# Mutating a nanobody against a DUF4242 domain-containing protein

The target is a DUF4242 domain-containing protein from Burkholderiales.

Target sequence: MAQQRFVIEREIPGASQMSAEQLRDASRKSNAVLKSMGTDIQWVQSYVAGDKIYCVYNATSESLIREHAQKSGFPANRITPVAAMLDPTTAFNSK

Starting nanobody, numbered sequentially rather than by an antibody scheme: QVQLQESGGGLVQAGGSLRLSCAASGGDSSIYIWGWFRQAPGKEREFVAASFWVGDRTYYADSVRGRFTISRDNAKNTVYLEMNSLKPEDTAVYYCAASDRIVVKADVPESYDFWGQGTQVTVSS

Modelled complex:
């Protein structure tokens, strides 16, 4: 199965006030769960903004994203498949 | 395996105060959420208070708001419940509860993965 990219919105009251210790602990929990789930799911990057964490994952299915959330104890309030990725170089792409 | 141990219960006169403590040991997960619940004879277990690490948020049942204070000491892996202006209706077994999940419904027992054995609080009139 080809991997798809997803944006996950996690509603966490106080997210932007998380200390470095809290962010490290959350990352450790995520990494431990991902290690147990194999290569069909990868954490790419996350952005903490407002009362949310926006996570970017690659996975072969949305169900793996939900399984990761359940096992790690993180909310997954909205999971959205990424239709396209843009950056400044996109202006130079053919067609 | 996280194990919770409560202390500080006892007999107190109405209007008095008690401080409950609950210490966690074992396990390798940080506790994100502490809760206190209580159960009087013949009644269902009811929510008392909760403390969330993220955002330093606290929640109280309406029946205890303004009289009880939950606090935590992360260095000691301990939660406290300061109970002031105690009333006979506060008589119950008090249970400490904990979760290593980052967001849950605070007032639902199913949100908590670890439980203490309970400590008796008796408030005489």
């Amino acid at each position: 199965m080809a991997q798809q990219r997803f944006v996950i919105e996690r509603e966490i009251p106080g997210a932007s006030q998380m200390s470095a210790e809290q962010l490290r602990d959350a990352s450790r929990k995520s990494n431990a769960v991902l290690k147990s789930m194999g290569t069909d799911i990868q954490w790419v990057q996350s952005y903490v903004a407002g009362d949310k964490i926006y996570c970017v994952y690659n996975a072969t299915s949305e169900s793996l994203i939900r399984e990761h959330a359940q096992k790690s104890g993180f909310p997954a309030n909205r999971i959205t498949p990424v239709a396209a990725m843009l950056d400044p170089t996109t202006a130079f792409n053919s067609k | 395996q996280v194990q919770l141990q409560e202390s500080g219960g006892g007999l107190v006169q109405a209007g008095g105060s008690l401080r409950l403590s609950c210490a966690a040991s074992g396990g390798d997960s940080s506790i994100y959420i502490w809760g206190w619940f209580r159960q009087a004879p013949g009644k269902e277990r009811e929510f008392v208070a909760a403390s969330f690490w993220v955002g330093d948020r606290t929640y109280y049942a309406d029946s205890v708001r303004g009289r009880f204070t939950i606090s935590r000491d992360n260095a000691k892996n301990t939660v406290y419940l300061e109970m002031n202006s105690l009333k006979p209706e506060d008589t119950a077994v008090y249970y400490c509860a904990a979760s290593d999940r980052i967001v849950v419904k605070a007032d639902v027992p199913e949100s908590y993965d670890f439980w203490g054995q309970g400590t008796q609080v008796t408030v005489s009139s």

All structures here are computed models of the complex, and all outcomes are predictions drawn from them, not measurements.

## 1. Variant I102M

I102M, in the binder's CDR3, raises predicted affinity over the starting design and becomes the baseline. Ile102 lies against target Ile12 and Phe74 and forms a main-chain hydrogen bond with target Gly73. Met102 keeps the bond and the Phe74 contact but gives up Ile12. The flexible, unbranched methionine may fit this nonpolar site more easily, though the contacts alone do not explain the gain.

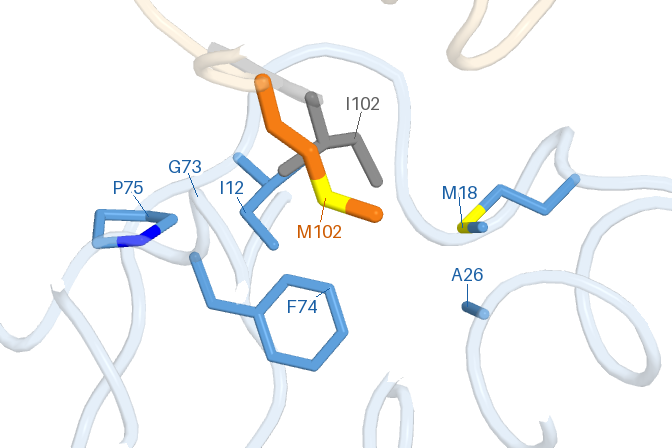
I102M is shown among target Ile12, Gly73 and Phe74, with the old side chain gray, the new one orange and target residues blue. Throughout, dashed lines are the polar contacts of just the one model drawn; the discussion ignores those that don't recur across predictions.

## 2. Variant I31T+D56N+R101N

With I31T+D56N+R101N, one mutation in each CDR, predicted affinity falls sharply, and the baseline stands. Beforehand, binder Ile31 has no consistent partner, Asp56 grazes target Gln22, and Arg101 rests against target Gly73. The variant cannot be placed reliably on the target, so its contacts are unknown, and no single mutation can be blamed.

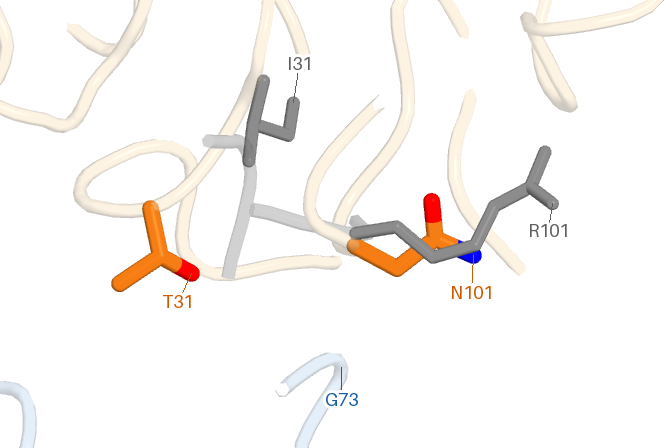
R101N and I31T are shown with target Gly73, the variant laid onto the baseline's pose.

## 3. Variant G55A

Predicted affinity rises with G55A, in CDR2, and the mutation joins I102M in the baseline. Binder Gly55 only skims target Gly14, Gln17, Met18 and Gln22. Ala55 settles against Gly14 and Gln17, and its backbone forms a hydrogen bond to Gln22. The added methyl group probably fills a small gap, and it may also steady the loop, since alanine allows fewer backbone conformations than glycine.

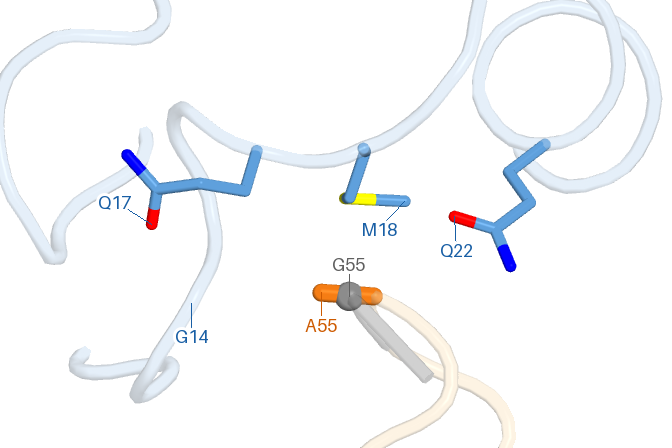
G55A appears beside target Gly14, Gln17, Met18 and Gln22.

## 4. Variant S30H+W53R+A55V

S30H+W53R+A55V causes a large fall in predicted affinity and is discarded. In the baseline, CDR1 Ser30 just reaches target Lys29, while CDR2 Trp53 covers target Met18, Gln22 and Asp25, and Ala55 meets target Gly14 and Gln17. Both CDR2 residues hydrogen-bond to Gln22 through their backbones. The variant yields no trustworthy binding geometry. Losing the aromatic ring or crowding position 55 could be responsible, but the effects cannot be separated.

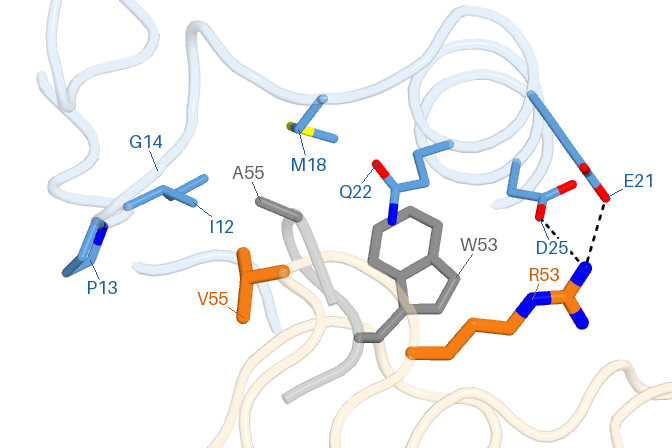
W53R and A55V are drawn with target residues including Gly14, Met18, Gln22 and Asp25.

## 5. Variant I33T+D100F+D107P

I33T+D100F+D107P raises predicted affinity, and all three mutations enter the baseline. Binder positions 33, in CDR1, and 107, in CDR3, make no lasting contact before or after. In CDR3, Asp100 brushes target Ser72 and Gly73, and Phe100 brushes only Gly73. These contacts do not account for the gain. Removing two negative charges or stiffening the loop with proline might contribute, but neither effect is isolated.

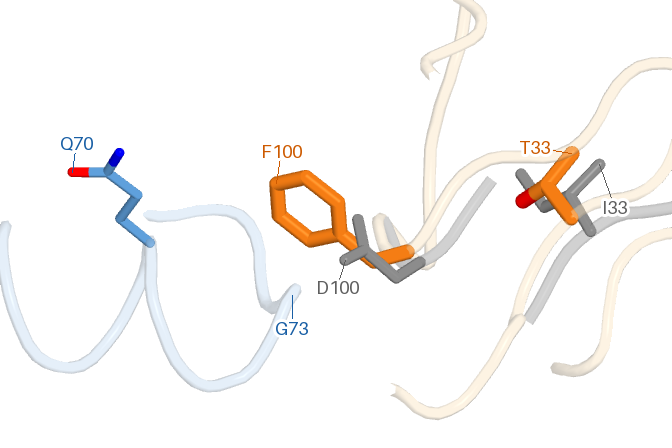
D100F and I33T are shown with target Gln70 and Gly73.

## 6. Variant W53N

Predicted affinity falls steeply with W53N, so the baseline keeps its CDR2 tryptophan. Trp53 spreads across target Met18 and the helical residues Gln22, Asp25 and Ala26. Asn53 retains only the backbone hydrogen bond to Gln22, and a new bond from binder Asp56 to Gln22 does not make up the difference. A small polar amide apparently cannot replace the broad face of the indole ring.

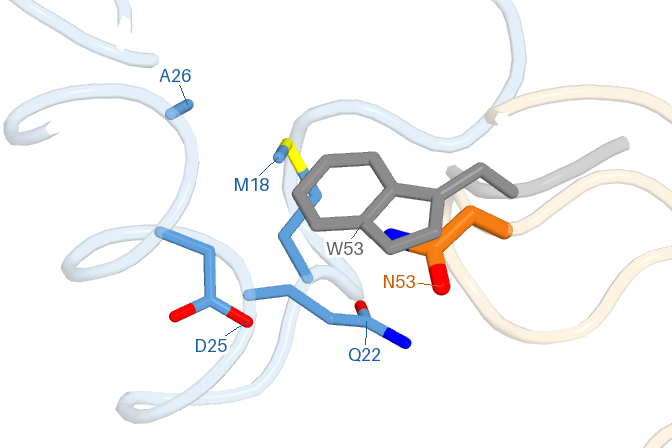
W53N is shown against target Met18, Gln22, Asp25 and Ala26.

## 7. Variant V54I

V54I, in CDR2, lowers predicted affinity and is not kept. Binder Val54 and Ile54 both contact target Ile12, Gly14 and Met18, so no lost partner explains the result. Both side chains are nonpolar and beta-branched, which suggests that isoleucine's extra carbon is more than this stretch of target loop comfortably accepts.

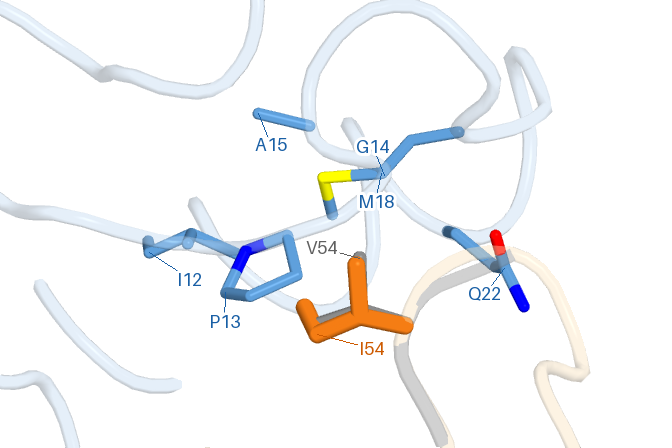
V54I appears among target residues including Ile12, Gly14 and Met18.

## 8. Variant W53H

W53H produces a large drop in predicted affinity, leaving the baseline unchanged. Binder His53 still touches target Gln22 and keeps the backbone hydrogen bond to it, but loses tryptophan's contacts with Met18, Asp25 and Ala26. Binder Tyr32 gains a contact with target Phe74 without offsetting the loss. Aromatic character alone seems insufficient, as the smaller, more polar imidazole covers less of the helix.

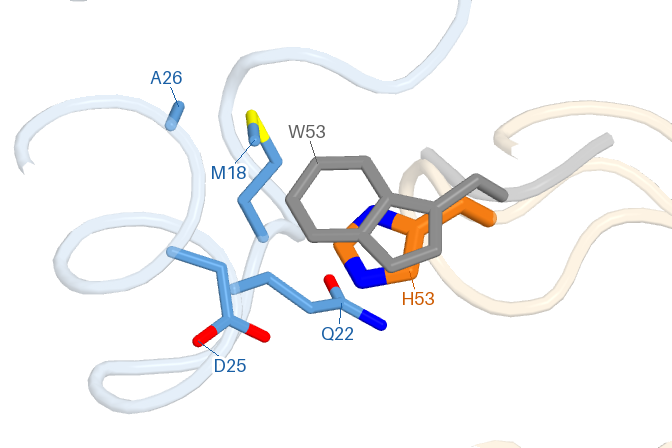
W53H is drawn with target Met18, Gln22, Asp25 and Ala26.

## 9. Variant V54N

With V54N, predicted affinity falls far below the baseline, and valine stays. Whereas Val54 nestles against target Ile12, Gly14 and Met18, Asn54 holds no stable contact. Its CDR2 neighbours also loosen: Trp53 loses target Asp25 and Ala26, and Ala55 loses target Gly14, although CDR3 Met102 picks up target Ile12. An amide is costly to bury without hydrogen-bond partners, and valine probably helps seat the whole loop on this nonpolar patch.

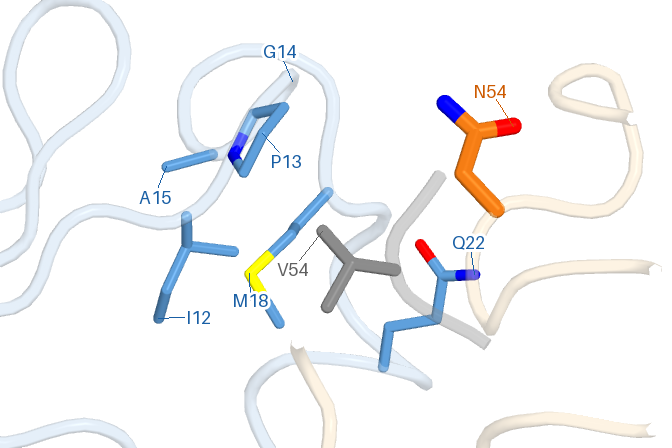
V54N is shown near target Ile12, Gly14, Met18 and Gln22.

## 10. Variant V103F

V103F, in CDR3, lowers predicted affinity greatly and is dropped. Binder Val103 fits against target Ile12, Pro13 and Pro75, bridging two loops, while Phe103 contacts only Pro13. Both residues are hydrophobic, so shape is the likely problem, with the ring too bulky to sit where valine does.

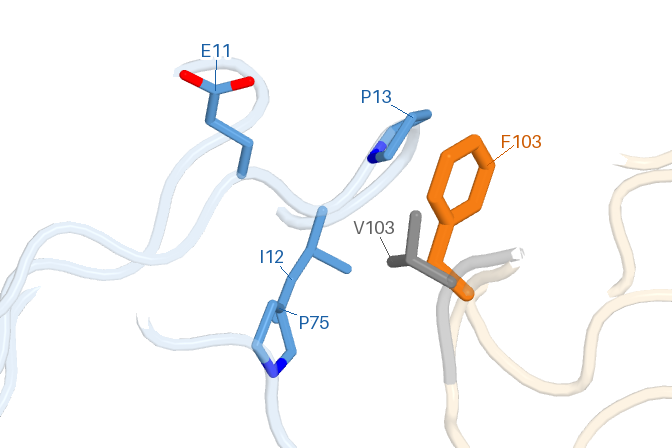
V103F appears with target Glu11, Ile12, Pro13 and Pro75.

## 11. Variant W53L

A large fall in predicted affinity follows W53L, and the baseline holds. Leu53 preserves the backbone hydrogen bond to target Gln22 but none of tryptophan's packing. Binder Ala55 also loses its contact with target Gln17 and its bond to Gln22, and binder Val103 parts from target Pro75. Taken with asparagine and histidine, leucine suggests that this position needs a large, flat surface as well as hydrophobicity.

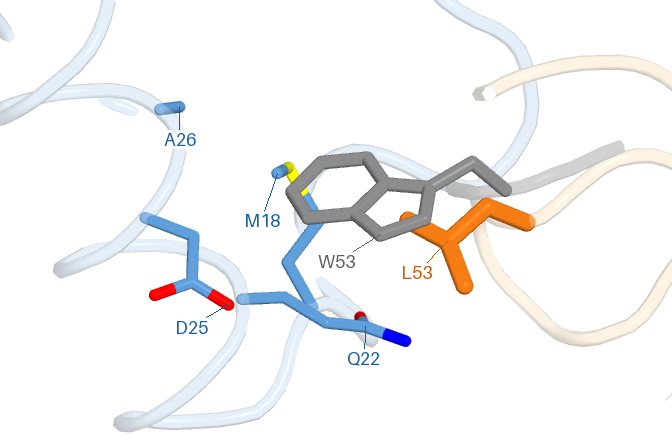
W53L is shown beside target Met18, Gln22, Asp25 and Ala26.

## 12. Variant F100L+R101P+V103T

F100L+R101P+V103T, all in CDR3, sharply lowers predicted affinity and is not carried forward. In the baseline, Phe100 and Arg101 only graze target Gly73, while Val103 sits against target Ile12, Pro13 and Pro75. The variant's placement is too uncertain to assign contacts. Proline may distort the backbone next to binder Met102, or threonine's hydroxyl may suit the nonpolar site poorly, but the cause remains unresolved.

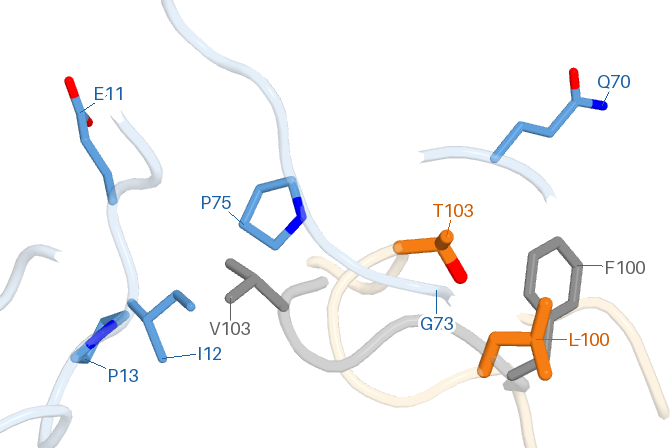
V103T and F100L are shown with target Ile12, Pro13, Gly73 and Pro75, the variant superimposed on the baseline's pose.

## 13. Variant R101K

R101K leaves predicted affinity about level, and the baseline retains arginine. Either residue at this CDR3 position makes only glancing contact with target Gly73. The guanidinium group therefore appears dispensable, although the exchange does not test whether the positive charge matters.

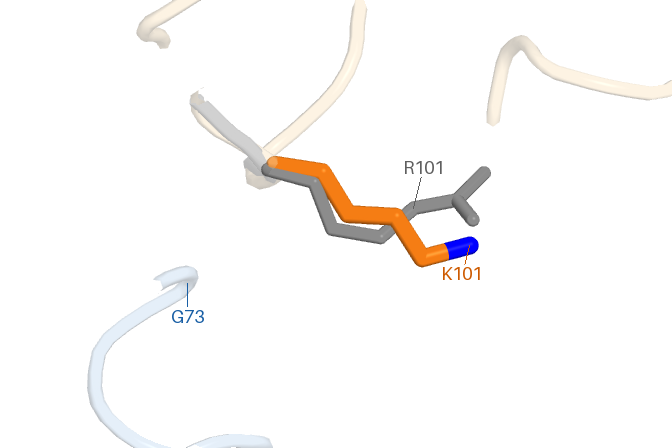
R101K is drawn next to target Gly73.

## 14. Variant D56N

Predicted affinity is essentially unchanged by D56N, in CDR2, and the mutation is not adopted. Binder Asp56 and Asn56 each lie just within reach of target Gln22, so the negative charge seems to contribute little. The fall in variant 2 thus more likely comes from I31T, R101N or the mutations acting together.

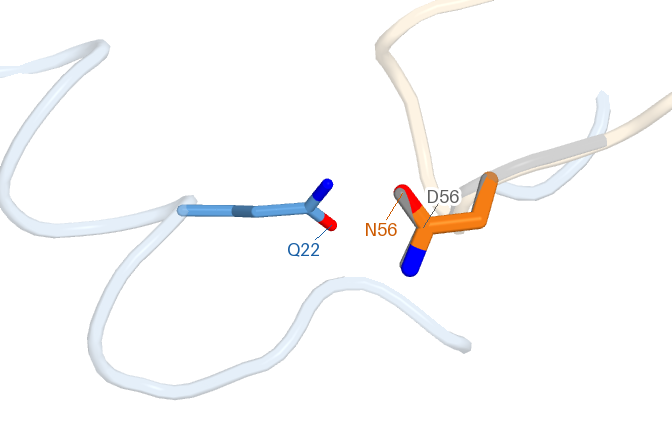
D56N is shown beside target Gln22.

## 15. Variant V103R

V103R sends predicted affinity down steeply and is set aside. Of valine's target partners Ile12, Pro13 and Pro75, binder Arg103 keeps only Pro13, and it shows no salt bridge with nearby target Glu11. The pattern repeats that of phenylalanine and suggests that a long, charged side chain is a poor match for this compact nonpolar site.

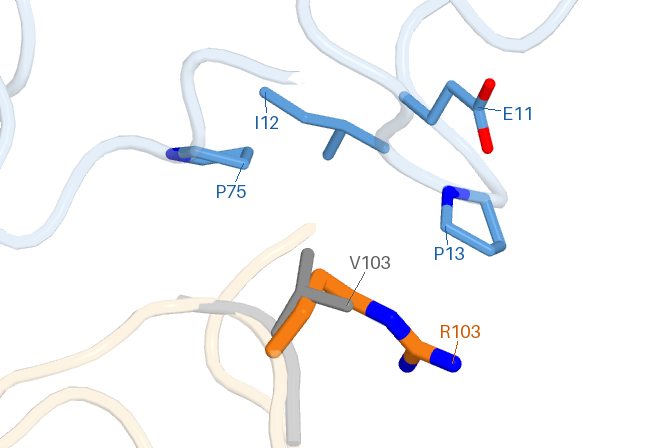
V103R is drawn among target Glu11, Ile12, Pro13 and Pro75.

## 16. Variant A55N+D56N+V103G

With A55N+D56N+V103G, predicted affinity falls by a wide margin, and the baseline remains. Binder Asn55 keeps alanine's contact with target Gln17 and its backbone bond to Gln22 but loses Gly14, while position 56 still only skims Gln22. Binder Gly103 trades valine's close fit for faint contact with target Glu11 and Pro13, and binder Trp53 loses target Ala26. Because D56N alone is neutral, removal of the valine side chain is a plausible cause, though A55N may share responsibility.

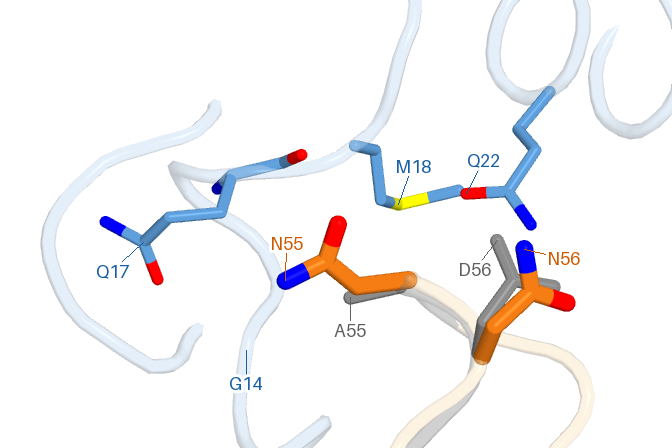
A55N and D56N appear with target Gly14, Gln17, Met18 and Gln22.

## Final design and what the predictions favor

The best design is variant 5, which carries I33T+G55A+D100F+I102M+D107P and has a much higher predicted affinity than the starting nanobody. Its interface is modelled with confidence.

Final sequence: QVQLQESGGGLVQAGGSLRLSCAASGGDSSIYTWGWFRQAPGKEREFVAASFWVADRTYYADSVRGRFTISRDNAKNTVYLEMNSLKPEDTAVYYCAASFRMVVKAPVPESYDFWGQGTQVTVSS

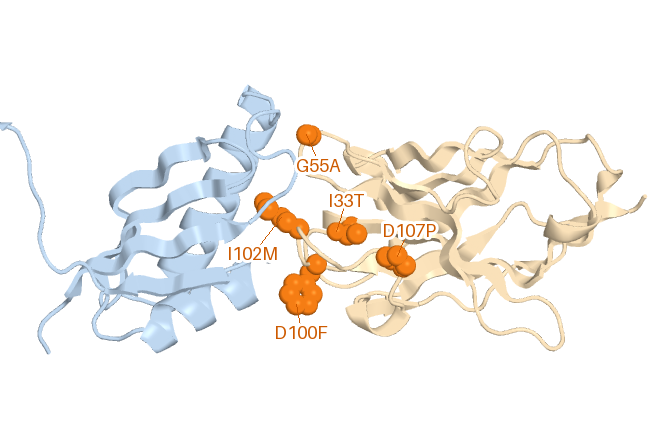
The whole final complex is shown with the target pale blue, the binder pale orange and the side chains that differ from the start as orange spheres.

The predictions favor closely fitted, mostly nonpolar side chains in CDR2 and CDR3, supported by hydrogen bonds from the binder's backbone to target Gln22 and Gly73. In CDR2, they favor tryptophan at 53 to span target Met18 and the adjoining helix, valine at 54 against target Ile12, Gly14 and Met18, and alanine over glycine at 55. Binder Arg57 also contacts target Pro13, but no alternative is tested. In CDR3, they favor methionine over isoleucine at 102, beside target Phe74, and a compact valine at 103 against target Ile12, Pro13 and Pro75.

The peripheral binder positions 56 and 101 each tolerate a conservative mutation without gain. The changes to avoid, according to the models, are smaller side chains at 53, a larger or polar one at 54, and bulky or charged ones at 103.